The binder covers an exposed β-strand of the target, together with a neighbouring helix and a loop beside them. The target is the endoribonuclease YbeY from a Deltaproteobacteria bacterium, a member of a family of metal-dependent enzymes involved in ribosomal RNA maturation. The binder is a minibinder of 66 residues. Every structure and every binding effect described here is computed, not measured.

Target sequence: MRFTLHASRFTLGMPLQIHHSKSSQTISRGLRPCLEELLTCSGRGEAFLELSFVGRARMRSLNRAYLGHDRVTDVLSFPLDVQKPRRGAPWHLGEVVICTEVARGQAREAGRRVIAQILRLAIHGFVHLHGLDHEAGPQEAARFHRLEAKYLRHLHRKKFREVPSWDGSLQL

Starting binder sequence: EMYVKYRLLAGLLKIYFFFKDEKGKWVNLIYRVKIPDNEKIAKKVVKIAIENVEKGYENFDVEVKQ

Computed backbone of the complex, before any changes:
């Protein structure tokens, strides 16, 4: 069996890698400064984070293989280094994978801008990469949702236009 | 020094290489390759990939025998 391996090369001066199609380029440009701010304010400014946009078929395959759920979902997270590694080692938080077709549908149903919906999903995945799981009991769920809300409020306070309007819906 | 991580999921192998360049900055090389969903095959592909990256190649072919 023969396999061709082609590298994608990145430096840690670019801690956020976004894998997108041409149709999601504008969304990727809008998300980058938001996620870079979250990396910085969470003490992860020197860490590497991967964000990928995928279609429904790819998301269904990932969800089945990772969680045993044979269905499409909106976001999956693949943690690598939850805790900062020892001095000198690179810190790779992991990957957040978003299904753009599902996110667009959710945005339409909610009357929300697509970029705002995808930002919410990206923050949800980012909080998972902290090692939190909202399905691990009510105390961890509360901690998870408080951190999500904290990040959204932080970006709102910093005047990022991609954040949904504050209307109390973030108060969970 | 070089750090290697990999993940095999749904027949997609991802391999991450982290090492310092000439300026002392961390570099991340990421490989995505479709393989049979088999951990033995994944480990063989990763071993050969390590050998190639250690020699300074970033793009190469890997051949795995039964």
């Amino acid at each position: 069996m023969r396999f061709t391996l082609h590298a994608s090369r990145f430096t840690l001066g670019m801690p956020l890698q976004i894998h997108h199609s041409k149709s999601s380029q504008t969304i990727s440009r809008g998300l980058r400064p938001c996620l870079e701010e979250l990396l910085t304010c969470s003490g992860r400014g020197e860490a590497f984070l991967e964000l990928s946009f995928v279609g429904r078929a790819r998301m269904r395959s990932l969800n089945r293989a990772y969680l045993g759920h044979d269905r499409v979902t909106d976001v999956l997270s693949f943690p690598l280094d939850v805790q900062k590694p020892r001095r000198g080692a690179p810190w790779h938080l992991g990957e957040v994978v978003i299904c753009t077709e599902v996110a667009r549908g959710q945005a339409r149903e909610a009357g929300r801008r697509v970029i705002a919906q995808i930002l919410r999903l990206a923050i949800h995945g980012f909080v998972h990469l902290h090692g939190l799981d909202h399905e691990a009991g009510p105390q961890e769920a509360a901690r998870f949702h408080r951190l999500e809300a904290k990040y959204l409020r932080h970006l709102h306070r910093k005047k990022f236009r991609e954040v949904p309007s504050w209307d109390g819906s973030l108060q969970l | 020094e070089m750090y290697v991580k990999y993940r095999l999921l749904a027949g997609l192998l991802k391999i991450y290489f982290f090492f310092k360049d000439e300026k002392g900055k961390w570099v991340n090389l990421i490989y995505r390759v479709k393989i049979p969903d088999n951990e033995k095959i994944a480990k063989k592909v990763v071993k050969i990939a390590i050998e190639n990256v250690e020699k300074g190649y970033e793009n190469f072919d890997v051949e795995v025998k039964q």

The target strand running from Met1 to Leu12 is largely nonpolar, with Phe3, Leu5 and Phe10 among its side chains, but it also carries the basic residues Arg2 and Arg9. Two binder strands lie against it in the starting model. One pairs backbone to backbone through Trp26, Asn28 and Ile30, the other through Phe60, Val62 and Val64. Farther along, the binder's Leu9 sits in a nonpolar patch made by the target's Leu62, Ala65, Tyr66 and Phe78. Around that patch are the acidic residues Glu50 and Glu95, which attract the binder's basic side chains, and a loop containing Pro90 and His92, which meets its aromatic ones.

The first candidate carries three substitutions: glutamate 58 to leucine, phenylalanine 60 to tryptophan and valine 64 to threonine. In the starting design, Glu58 forms a salt bridge with target Arg9, Phe60 packs on Leu5, and Val64 packs on Phe3. The binding outlook is likely neutral, so the starting design remains the best design so far. Leu58 only grazes Ala7 and Phe10, while Trp60 shifts its packing and backbone pairing to Ala7. Thr64 still packs on Phe3. The lost salt bridge may be offset by new contacts from the binder's Ala10 to Arg58, Ser61 and Leu62.

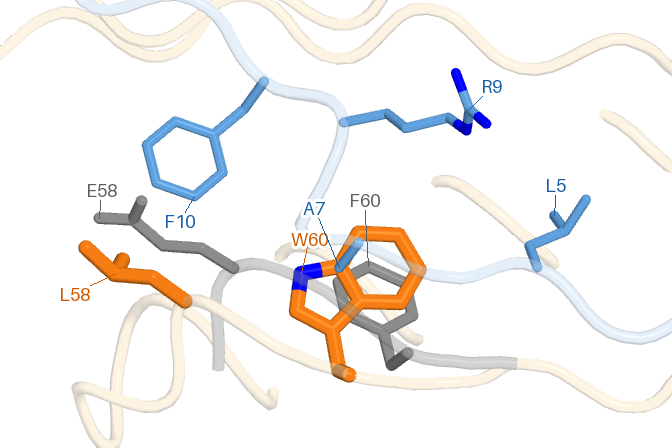
Close-up of glutamate 58 to leucine and phenylalanine 60 to tryptophan, with the old side chains gray, the new ones orange, and target Leu5, Ala7, Arg9 and Phe10 blue. In every panel, a dashed line is a polar contact in that particular model; the text follows the consensus of the predictions, so the two can differ.

The next candidate combines leucine 9 to phenylalanine, tyrosine 16 to methionine, asparagine 28 to aspartate and glutamate 58 to aspartate. Leu9 fills the patch described above; Tyr16 hydrogen-bonds to target Glu50 and packs on Leu80 and His92; Asn28 pairs with the backbone of Phe10; Glu58 bridges to Arg9. Compared with the best design so far, this set is predicted to reduce affinity for the target, and it is not kept. Phe9 loses Leu62 and Phe78, and Met16 keeps only Leu80. Asp58 preserves the salt bridge. Asp28 keeps its backbone pairing but places a negative charge near Glu50, where repulsion is a plausible cost.

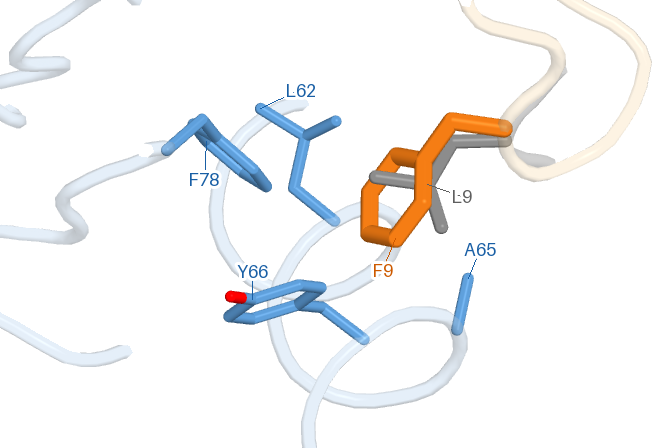
Close-up of leucine 9 to phenylalanine beside target Leu62, Ala65, Tyr66 and Phe78.

The binder is then altered by arginine 7 to glutamate, lysine 14 to tyrosine and valine 62 to tyrosine. Arg7 packs on target Phe78 and bridges to Glu95, Lys14 bridges to both Glu50 and Glu95, and Val62 pairs with Phe3 and packs on Leu5. The candidate's grip on the target is predicted to be greatly loosened, and the best design so far stands. The model no longer places this binder reliably, so no new contacts can be read. A likely contributor is charge: two basic residues facing acidic ones are gone, and one has become acidic itself.

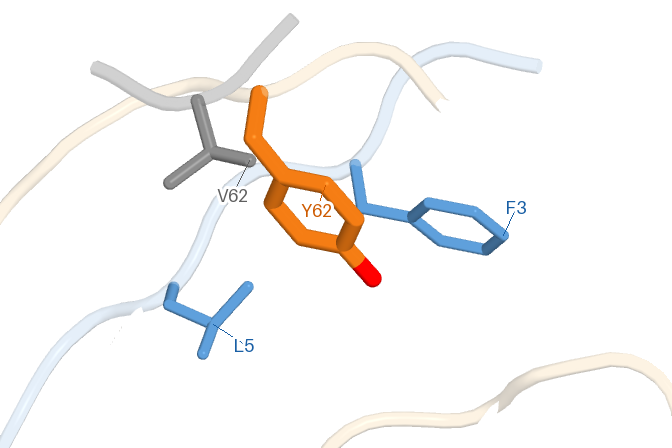
Close-up of valine 62 to tyrosine beside target Phe3 and Leu5.

Four substitutions follow: arginine 7 to valine, leucine 29 to tyrosine, proline 36 to tryptophan and isoleucine 41 to valine. Arg7 has the contacts just described, Leu29 packs on target Ala7 and Arg9, and both Pro36 and Ile41 pack on Met1 and Phe3. The binding outlook is likely neutral, and the best design so far is unchanged. Val7 merely brushes Leu80, and Trp36 has no lasting contact. Tyr29 and Val41, however, keep the contacts of the residues they replace, and Ala10 again gains contacts with the target helix. These may balance the losses.

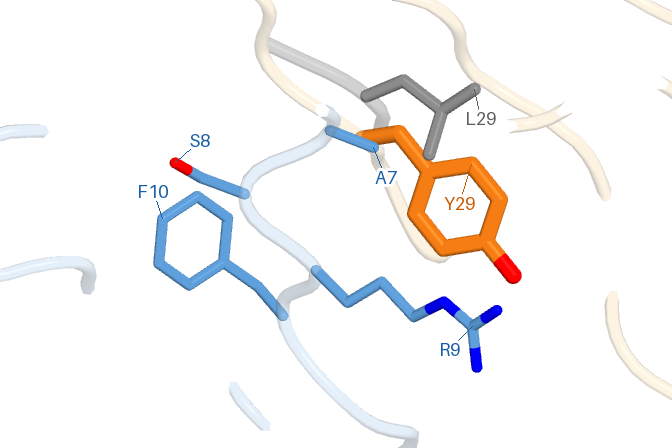
Close-up of leucine 29 to tyrosine beside target Ala7, Ser8, Arg9 and Phe10.

Another candidate joins tyrosine 16 to leucine, arginine 32 to valine and phenylalanine 60 to glutamine. Tyr16 and Arg32 both reach target Glu50, by a hydrogen bond and a salt bridge respectively; Arg32 also contacts His19, and Phe60 lies on Leu5. Compared with the best design so far, this candidate is predicted to reduce affinity for the target, and it is set aside. Leu16 packs only on His92, Val32 finds no stable partner, and Gln60 keeps both its pairing and its packing at Leu5. The probable cost is that two nonpolar side chains cannot replace the polar links to Glu50.

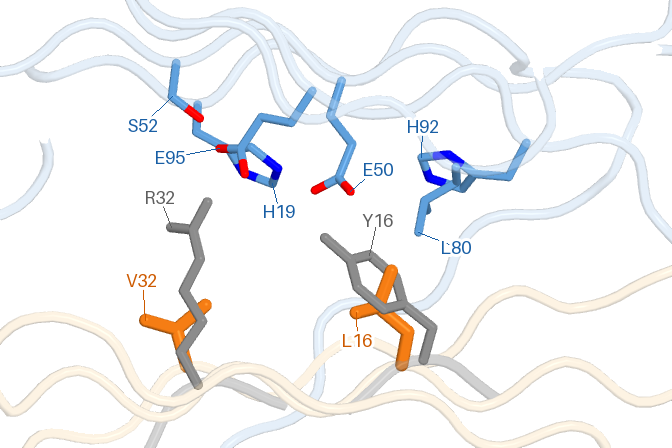
Close-up of tyrosine 16 to leucine and arginine 32 to valine, with target His19, Glu50, Ser52, Leu80, His92 and Glu95.

Here the binder is altered by lysine 5 to isoleucine, lysine 34 to serine, glutamate 58 to lysine and glutamine 66 to aspartate. Lys5 bridges to target Asp81 and Glu58 to Arg9, whereas Lys34 and Gln66 have only slight contacts, with Phe3 and Met1. The grip on the target is predicted to be loosened, and the best design so far stays in place. Ile5 just touches Leu80, Ser34 and Asp66 change little, and Lys58 brushes Leu5, His6 and Ala7. Lysine, being positive, cannot form a salt bridge with Arg9, which probably contributes.

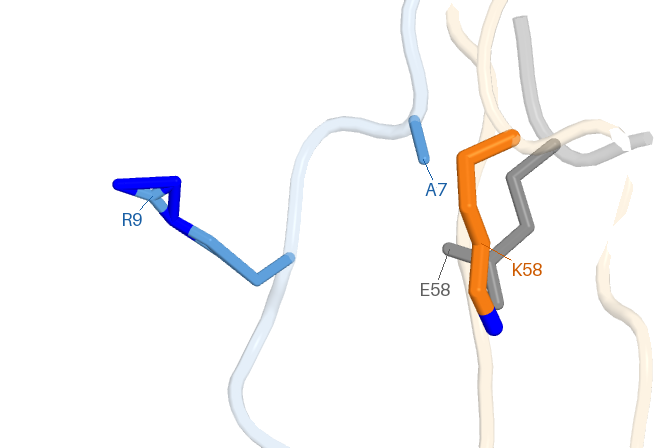
Close-up of glutamate 58 to lysine beside target Ala7 and Arg9.

The following candidate has lysine 14 to asparagine, asparagine 28 to aspartate, glutamate 58 to glutamine and glutamine 66 to leucine. Lys14 bridges to target Glu50 and Glu95, Asn28 pairs with Phe10, Glu58 bridges to Arg9, and Gln66 lightly touches Met1. The binding outlook is likely negative, and none of the four is carried forward. Leu66 now packs on Met1, but Asn14 only skims Glu95 and Gln58 has light contacts alone. Asp28 again lies near Glu50. A reasonable inference is that the site misses the positive charge of Lys14.

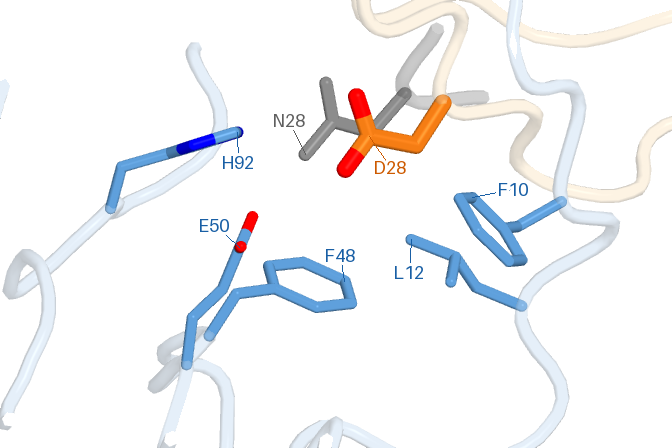
Close-up of asparagine 28 to aspartate, with target Phe10, Leu12, Phe48, Glu50 and His92.

Next come arginine 7 to tryptophan, leucine 9 to valine, phenylalanine 18 to valine and isoleucine 30 to leucine. Arg7 and Leu9 hold the contacts already given, Phe18 packs on target Pro90 and His92, and Ile30 pairs with Ser8 and packs on Phe10. Compared with the best design so far, this combination is predicted to reduce affinity for the target, and it is dropped. Trp7 packs on Leu80 without a salt bridge, Val9 has only slight contacts, and Val18 loses His92. Leu30 keeps its pairing but packs on Glu50 instead of Phe10. The smaller valines probably fill their pockets less well.

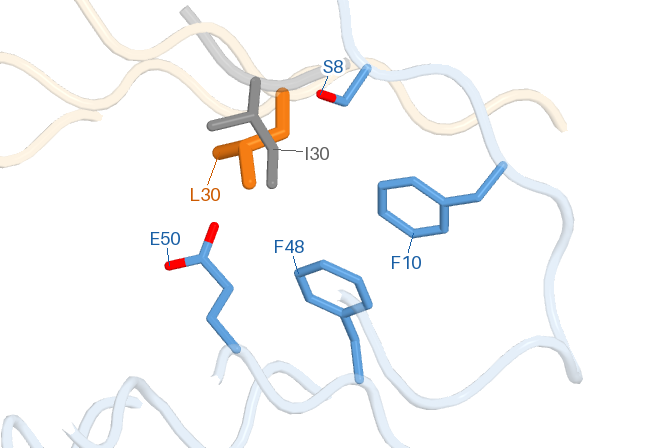
Close-up of isoleucine 30 to leucine beside target Ser8, Phe10, Phe48 and Glu50.

The binder is now altered by leucine 9 to phenylalanine, phenylalanine 18 to alanine, tryptophan 26 to isoleucine and aspartate 61 to serine. Besides Leu9 and Phe18, the old residues include Trp26, which pairs with target Leu12 and packs on it and on Pro90, and Asp61, which packs on Arg2 and hydrogen-bonds to Thr4. The grip is predicted to be loosened, and the best design so far holds. Phe9 loses Leu62, Ala18 loses His92, and Ile26 keeps only its backbone pairing. Ser61 hydrogen-bonds to Arg2. The loss of aromatic surface at 18 and 26 is a likely factor.

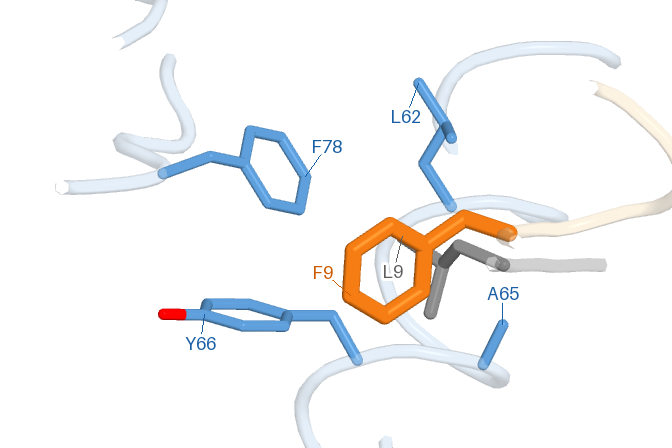
Close-up of leucine 9 to phenylalanine in this second combination, with target Leu62, Ala65, Tyr66 and Phe78.

A further candidate has leucine 12 to methionine, phenylalanine 18 to aspartate, asparagine 28 to aspartate and isoleucine 30 to alanine. Leu12 barely reaches target Arg58; the other three contact the Pro90 and His92 loop, Phe10, and Ser8 with Phe10, respectively. The binding outlook is likely neutral, so the best design so far does not change. Met12 behaves like Leu12, and Ala30 keeps its pairing and its packing on Phe10. Asp28 packs on Phe48 and Pro90. Asp18 still packs on Pro90 and hydrogen-bonds to His92, a polar contact that may partly repay the lost ring.

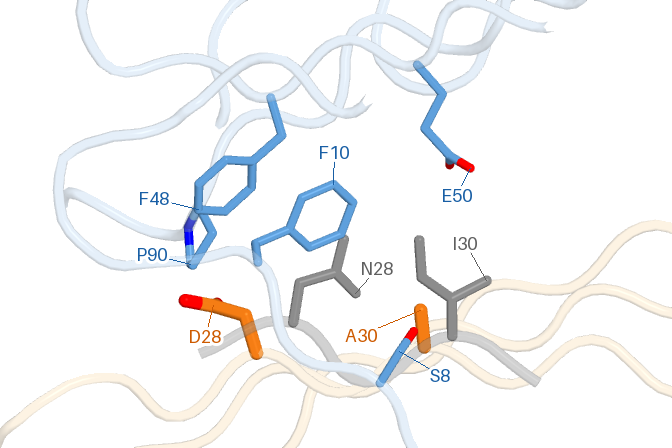
Close-up of asparagine 28 to aspartate and isoleucine 30 to alanine, with target Ser8, Phe10, Phe48, Glu50 and Pro90.

Three substitutions come next: valine 27 to phenylalanine, isoleucine 35 to aspartate and valine 64 to threonine. Val27 packs on target Arg9, Ile35 on Phe3, and Val64 pairs with Met1 while packing on Phe3. Compared with the best design so far, the candidate is predicted to reduce affinity for the target, and it is not adopted. Phe27 makes only light contacts, despite its size, Asp35 merely touches Met1 and Phe3, and Thr64 keeps its pairing but not its packing. A charged aspartate is probably a poor partner for nonpolar Phe3.

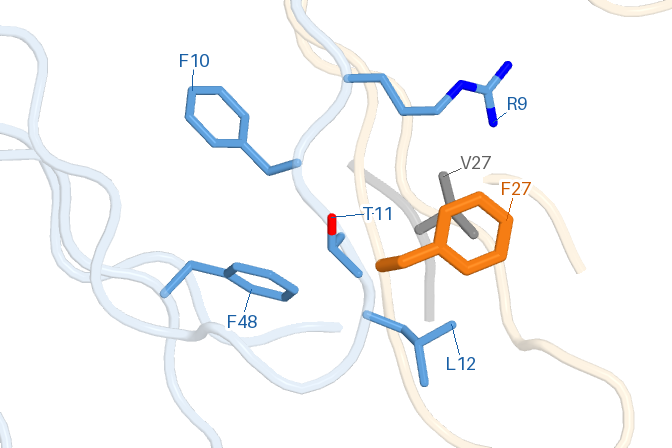
Close-up of valine 27 to phenylalanine, with target Arg9, Phe10, Thr11, Leu12 and Phe48.

The binder is next altered by phenylalanine 18 to tryptophan, leucine 29 to glycine and glutamate 63 to leucine. Phe18 packs on target Pro90 and His92, Leu29 on Ala7 and Arg9, and Glu63 bridges to Arg2. The grip on the target is predicted to stay as it was, and so does the best design so far. Trp18 adds Phe48 to its contacts, whereas Gly29, having no side chain, only skims Arg9 and Phe10. Leu63 packs on Arg2 without a salt bridge. The larger ring at 18 may offset what is lost elsewhere.

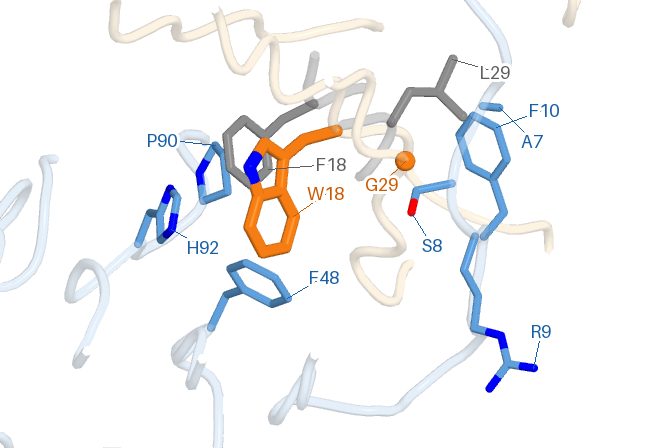
Close-up of phenylalanine 18 to tryptophan and leucine 29 to glycine, with target Ala7, Ser8, Arg9, Phe10, Phe48, Pro90 and His92.

Another set has lysine 5 to isoleucine, asparagine 28 to leucine and isoleucine 41 to leucine. Lys5 bridges to target Asp81, Asn28 pairs with the backbone of Phe10, and Ile41 packs on Met1 and Phe3. The binding outlook is likely positive, and all three substitutions are carried forward in a new best design so far. Ile5 gives up the salt bridge for a slight touch on Leu80, and Leu41 keeps its predecessor's contacts. Leu28 keeps the pairing and also packs on Phe10 and Phe48, a nonpolar match that may help. The three arrive together, so none can be credited alone.

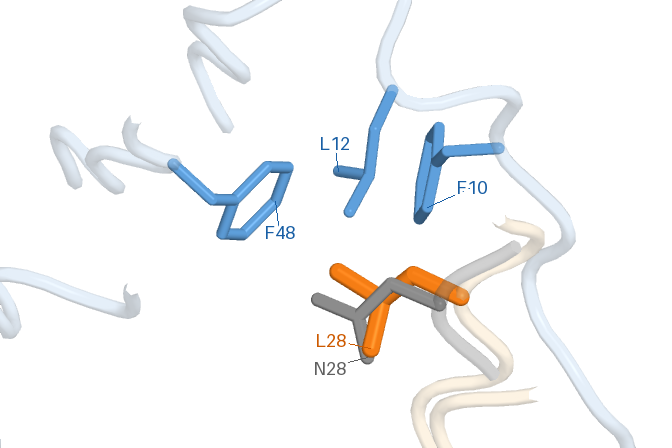
Close-up of asparagine 28 to leucine beside target Phe10, Leu12 and Phe48.

Building on that design, a candidate adds phenylalanine 18 to tyrosine, lysine 25 to asparagine, isoleucine 35 to methionine and aspartate 61 to glutamate. Phe18 packs on target Pro90 and His92, Lys25 has no lasting contact, Ile35 packs on Phe3, and Asp61 bridges to Arg2 and hydrogen-bonds to Thr4. Compared with the best design so far, this one is predicted to enhance affinity for the target, and it takes over with all four changes. Tyr18 keeps the packing and adds a hydrogen bond to His92, a plausible gain. Met35 still packs on Phe3, Glu61 keeps the salt bridge, and Asn25 remains without contact. Ile5, already present, now packs on Leu80 and His92.

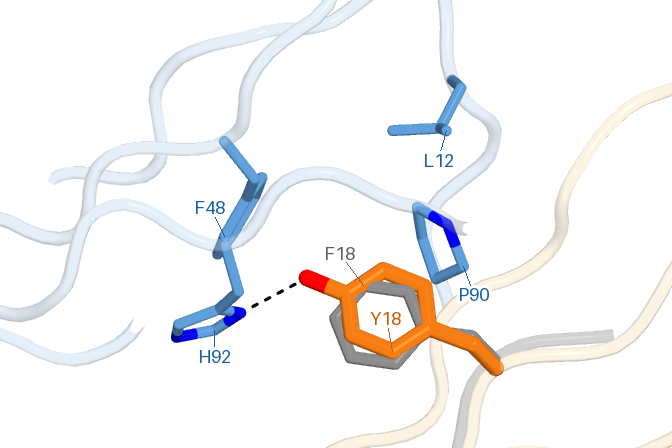
Close-up of phenylalanine 18 to tyrosine beside target Leu12, Phe48, Pro90 and His92.

This design is then altered by tyrosine 16 to glutamine, alanine 49 to isoleucine and glutamate 63 to methionine. Tyr16 hydrogen-bonds to target Glu50 and packs on it and on His92; Ala49 and Glu63 have only slight contacts, with Leu5 and with Met1 and Arg2. The grip on the target is predicted to be greatly loosened, and the best design so far is retained. Ile49 packs on Leu5 and Met63 on Arg2, yet Gln16 keeps only a hydrogen bond, to His92. Loss of the aromatic ring at 16 probably matters, though the contacts do not fully account for so large a drop.

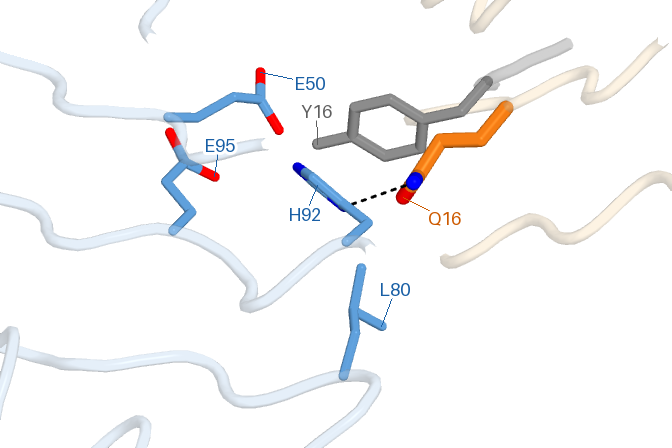
Close-up of tyrosine 16 to glutamine, with target Glu50, Leu80, His92 and Glu95.

The next candidate carries arginine 7 to histidine, methionine 35 to alanine and phenylalanine 60 to leucine. Arg7 packs on target Phe78 and bridges to Glu95, Met35 packs on Phe3, and Phe60 pairs with and packs on Leu5. The binding outlook is likely strongly negative, and the best design so far is kept. His7 has no stable contact, Ala35 only brushes Phe3, and Leu60 retains both contacts with Leu5. Histidine is shorter than arginine and usually carries less charge, which may explain the lost salt bridge.

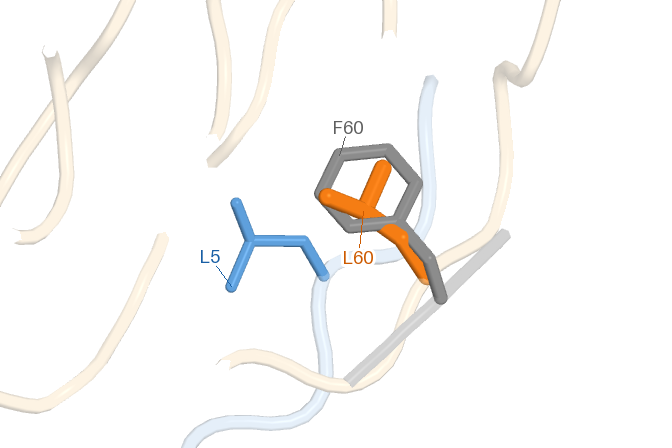
Close-up of phenylalanine 60 to leucine beside target Leu5.

Arginine 7 to histidine returns in other company: leucine 9 to isoleucine, tryptophan 26 to methionine and glutamate 58 to tyrosine. The old residues are Arg7 as before, Leu9 in its four-residue patch, Trp26 on target Leu12 and Pro90, and Glu58 bridged to Arg9. Compared with the best design so far, the candidate is predicted to reduce affinity for the target by a large margin, and it is rejected. His7 just grazes Leu80, Ile9 keeps only Phe78, Met26 loses Pro90, and Tyr58 has light contacts without a salt bridge. Several contacts weaken at once, so the blame cannot be divided.

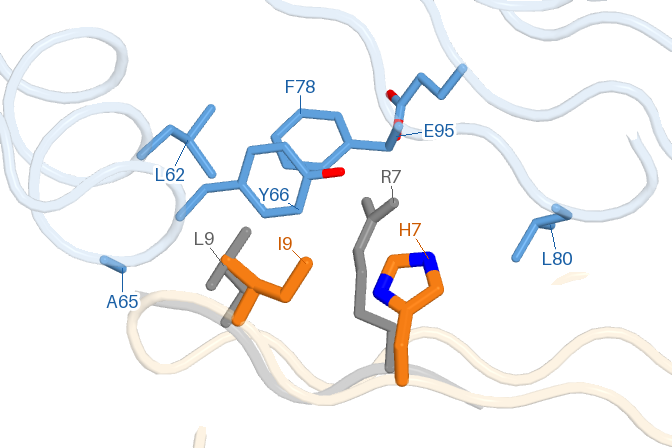
Close-up of arginine 7 to histidine and leucine 9 to isoleucine, with target Leu62, Ala65, Tyr66, Phe78, Leu80 and Glu95.

Finally, the binder is altered by alanine 10 to leucine, phenylalanine 19 to methionine and arginine 32 to leucine. Ala10 hydrogen-bonds through its backbone to target Arg58 and packs on Ser61 and Leu62, Phe19 barely touches Arg9, and Arg32 has no lasting contact in this design. The grip is predicted to be loosened, and the best design so far is left intact. Leu10 adds packing on Ala65 but loses the hydrogen bond, while Leu9 next to it loses Ala65 and Tyr66. The bulkier side chain may crowd its neighbour. Met19 and Leu32 make no steady contact.

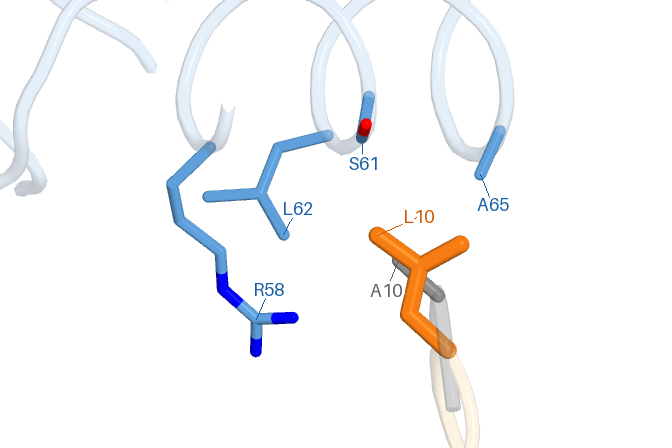
Close-up of alanine 10 to leucine beside target Arg58, Ser61, Leu62 and Ala65.

The overall best is therefore the design that carries isoleucine 5, tyrosine 18, asparagine 25, leucine 28, methionine 35, leucine 41 and glutamate 61. It is predicted to bind far better than the starting design, and its modelled interface is confident.

Final binder sequence: EMYVIYRLLAGLLKIYFYFKDEKGNWVLLIYRVKMPDNEKLAKKVVKIAIENVEKGYENFEVEVKQ

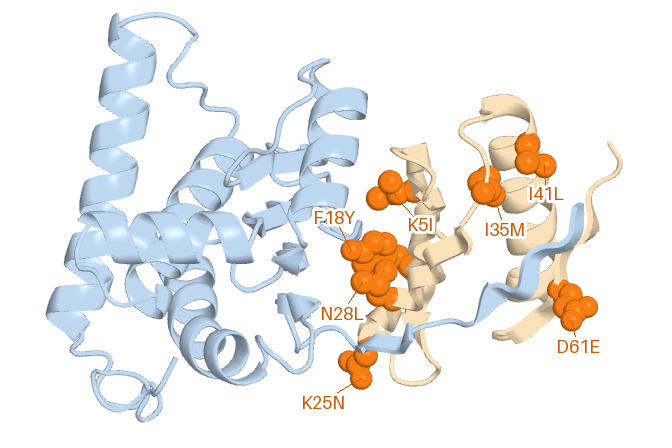
The whole final complex, with the target pale blue, the binder pale orange, and the side chains that differ from the start shown as orange spheres.

What the predictions favor is a binder that matches each part of this surface in kind. Against the target's Leu62, Ala65, Tyr66 and Phe78, position 9 favors leucine: phenylalanine, valine and isoleucine each appear only in weaker candidates, though never alone. Next to it, position 10 suits a small residue, with the one larger side chain tried there faring worse.

Near Glu50 and Glu95, basic side chains at 7 and 14 look useful. Lysine 14 has no successful replacement, while arginine 7 is less certain, since a set containing valine there holds level. Tyrosine 16 combines a ring with a hydrogen bond, and methionine, leucine and glutamine all accompany losses. At Pro90 and His92, position 18 favors an aromatic residue, best of all tyrosine, although aspartate is tolerated in one set. Tryptophan 26 also appears worth keeping.

Along the target's first strand, backbone pairing supports the interface, and the side chains then refine it. Leucine at 28 suits Phe10 and Phe48; aspartate there is best avoided near Glu50, though one set tolerates it. Position 35 wants a sizeable nonpolar side chain against Phe3, not aspartate or alanine. Position 61 favors an acid facing Arg2. Glutamate 58 pairs well with Arg9, yet leucine is tolerated there in one set, so its importance remains open. Position 29 is forgiving, accepting even glycine without a predicted loss in its set.

The main things to avoid are acidic residues facing Glu50 and Glu95, shrunken side chains in the nonpolar patches, and the loss of several anchors at once. Because every candidate combines substitutions, these lessons are tendencies in the predictions, and single changes would be needed to separate their effects.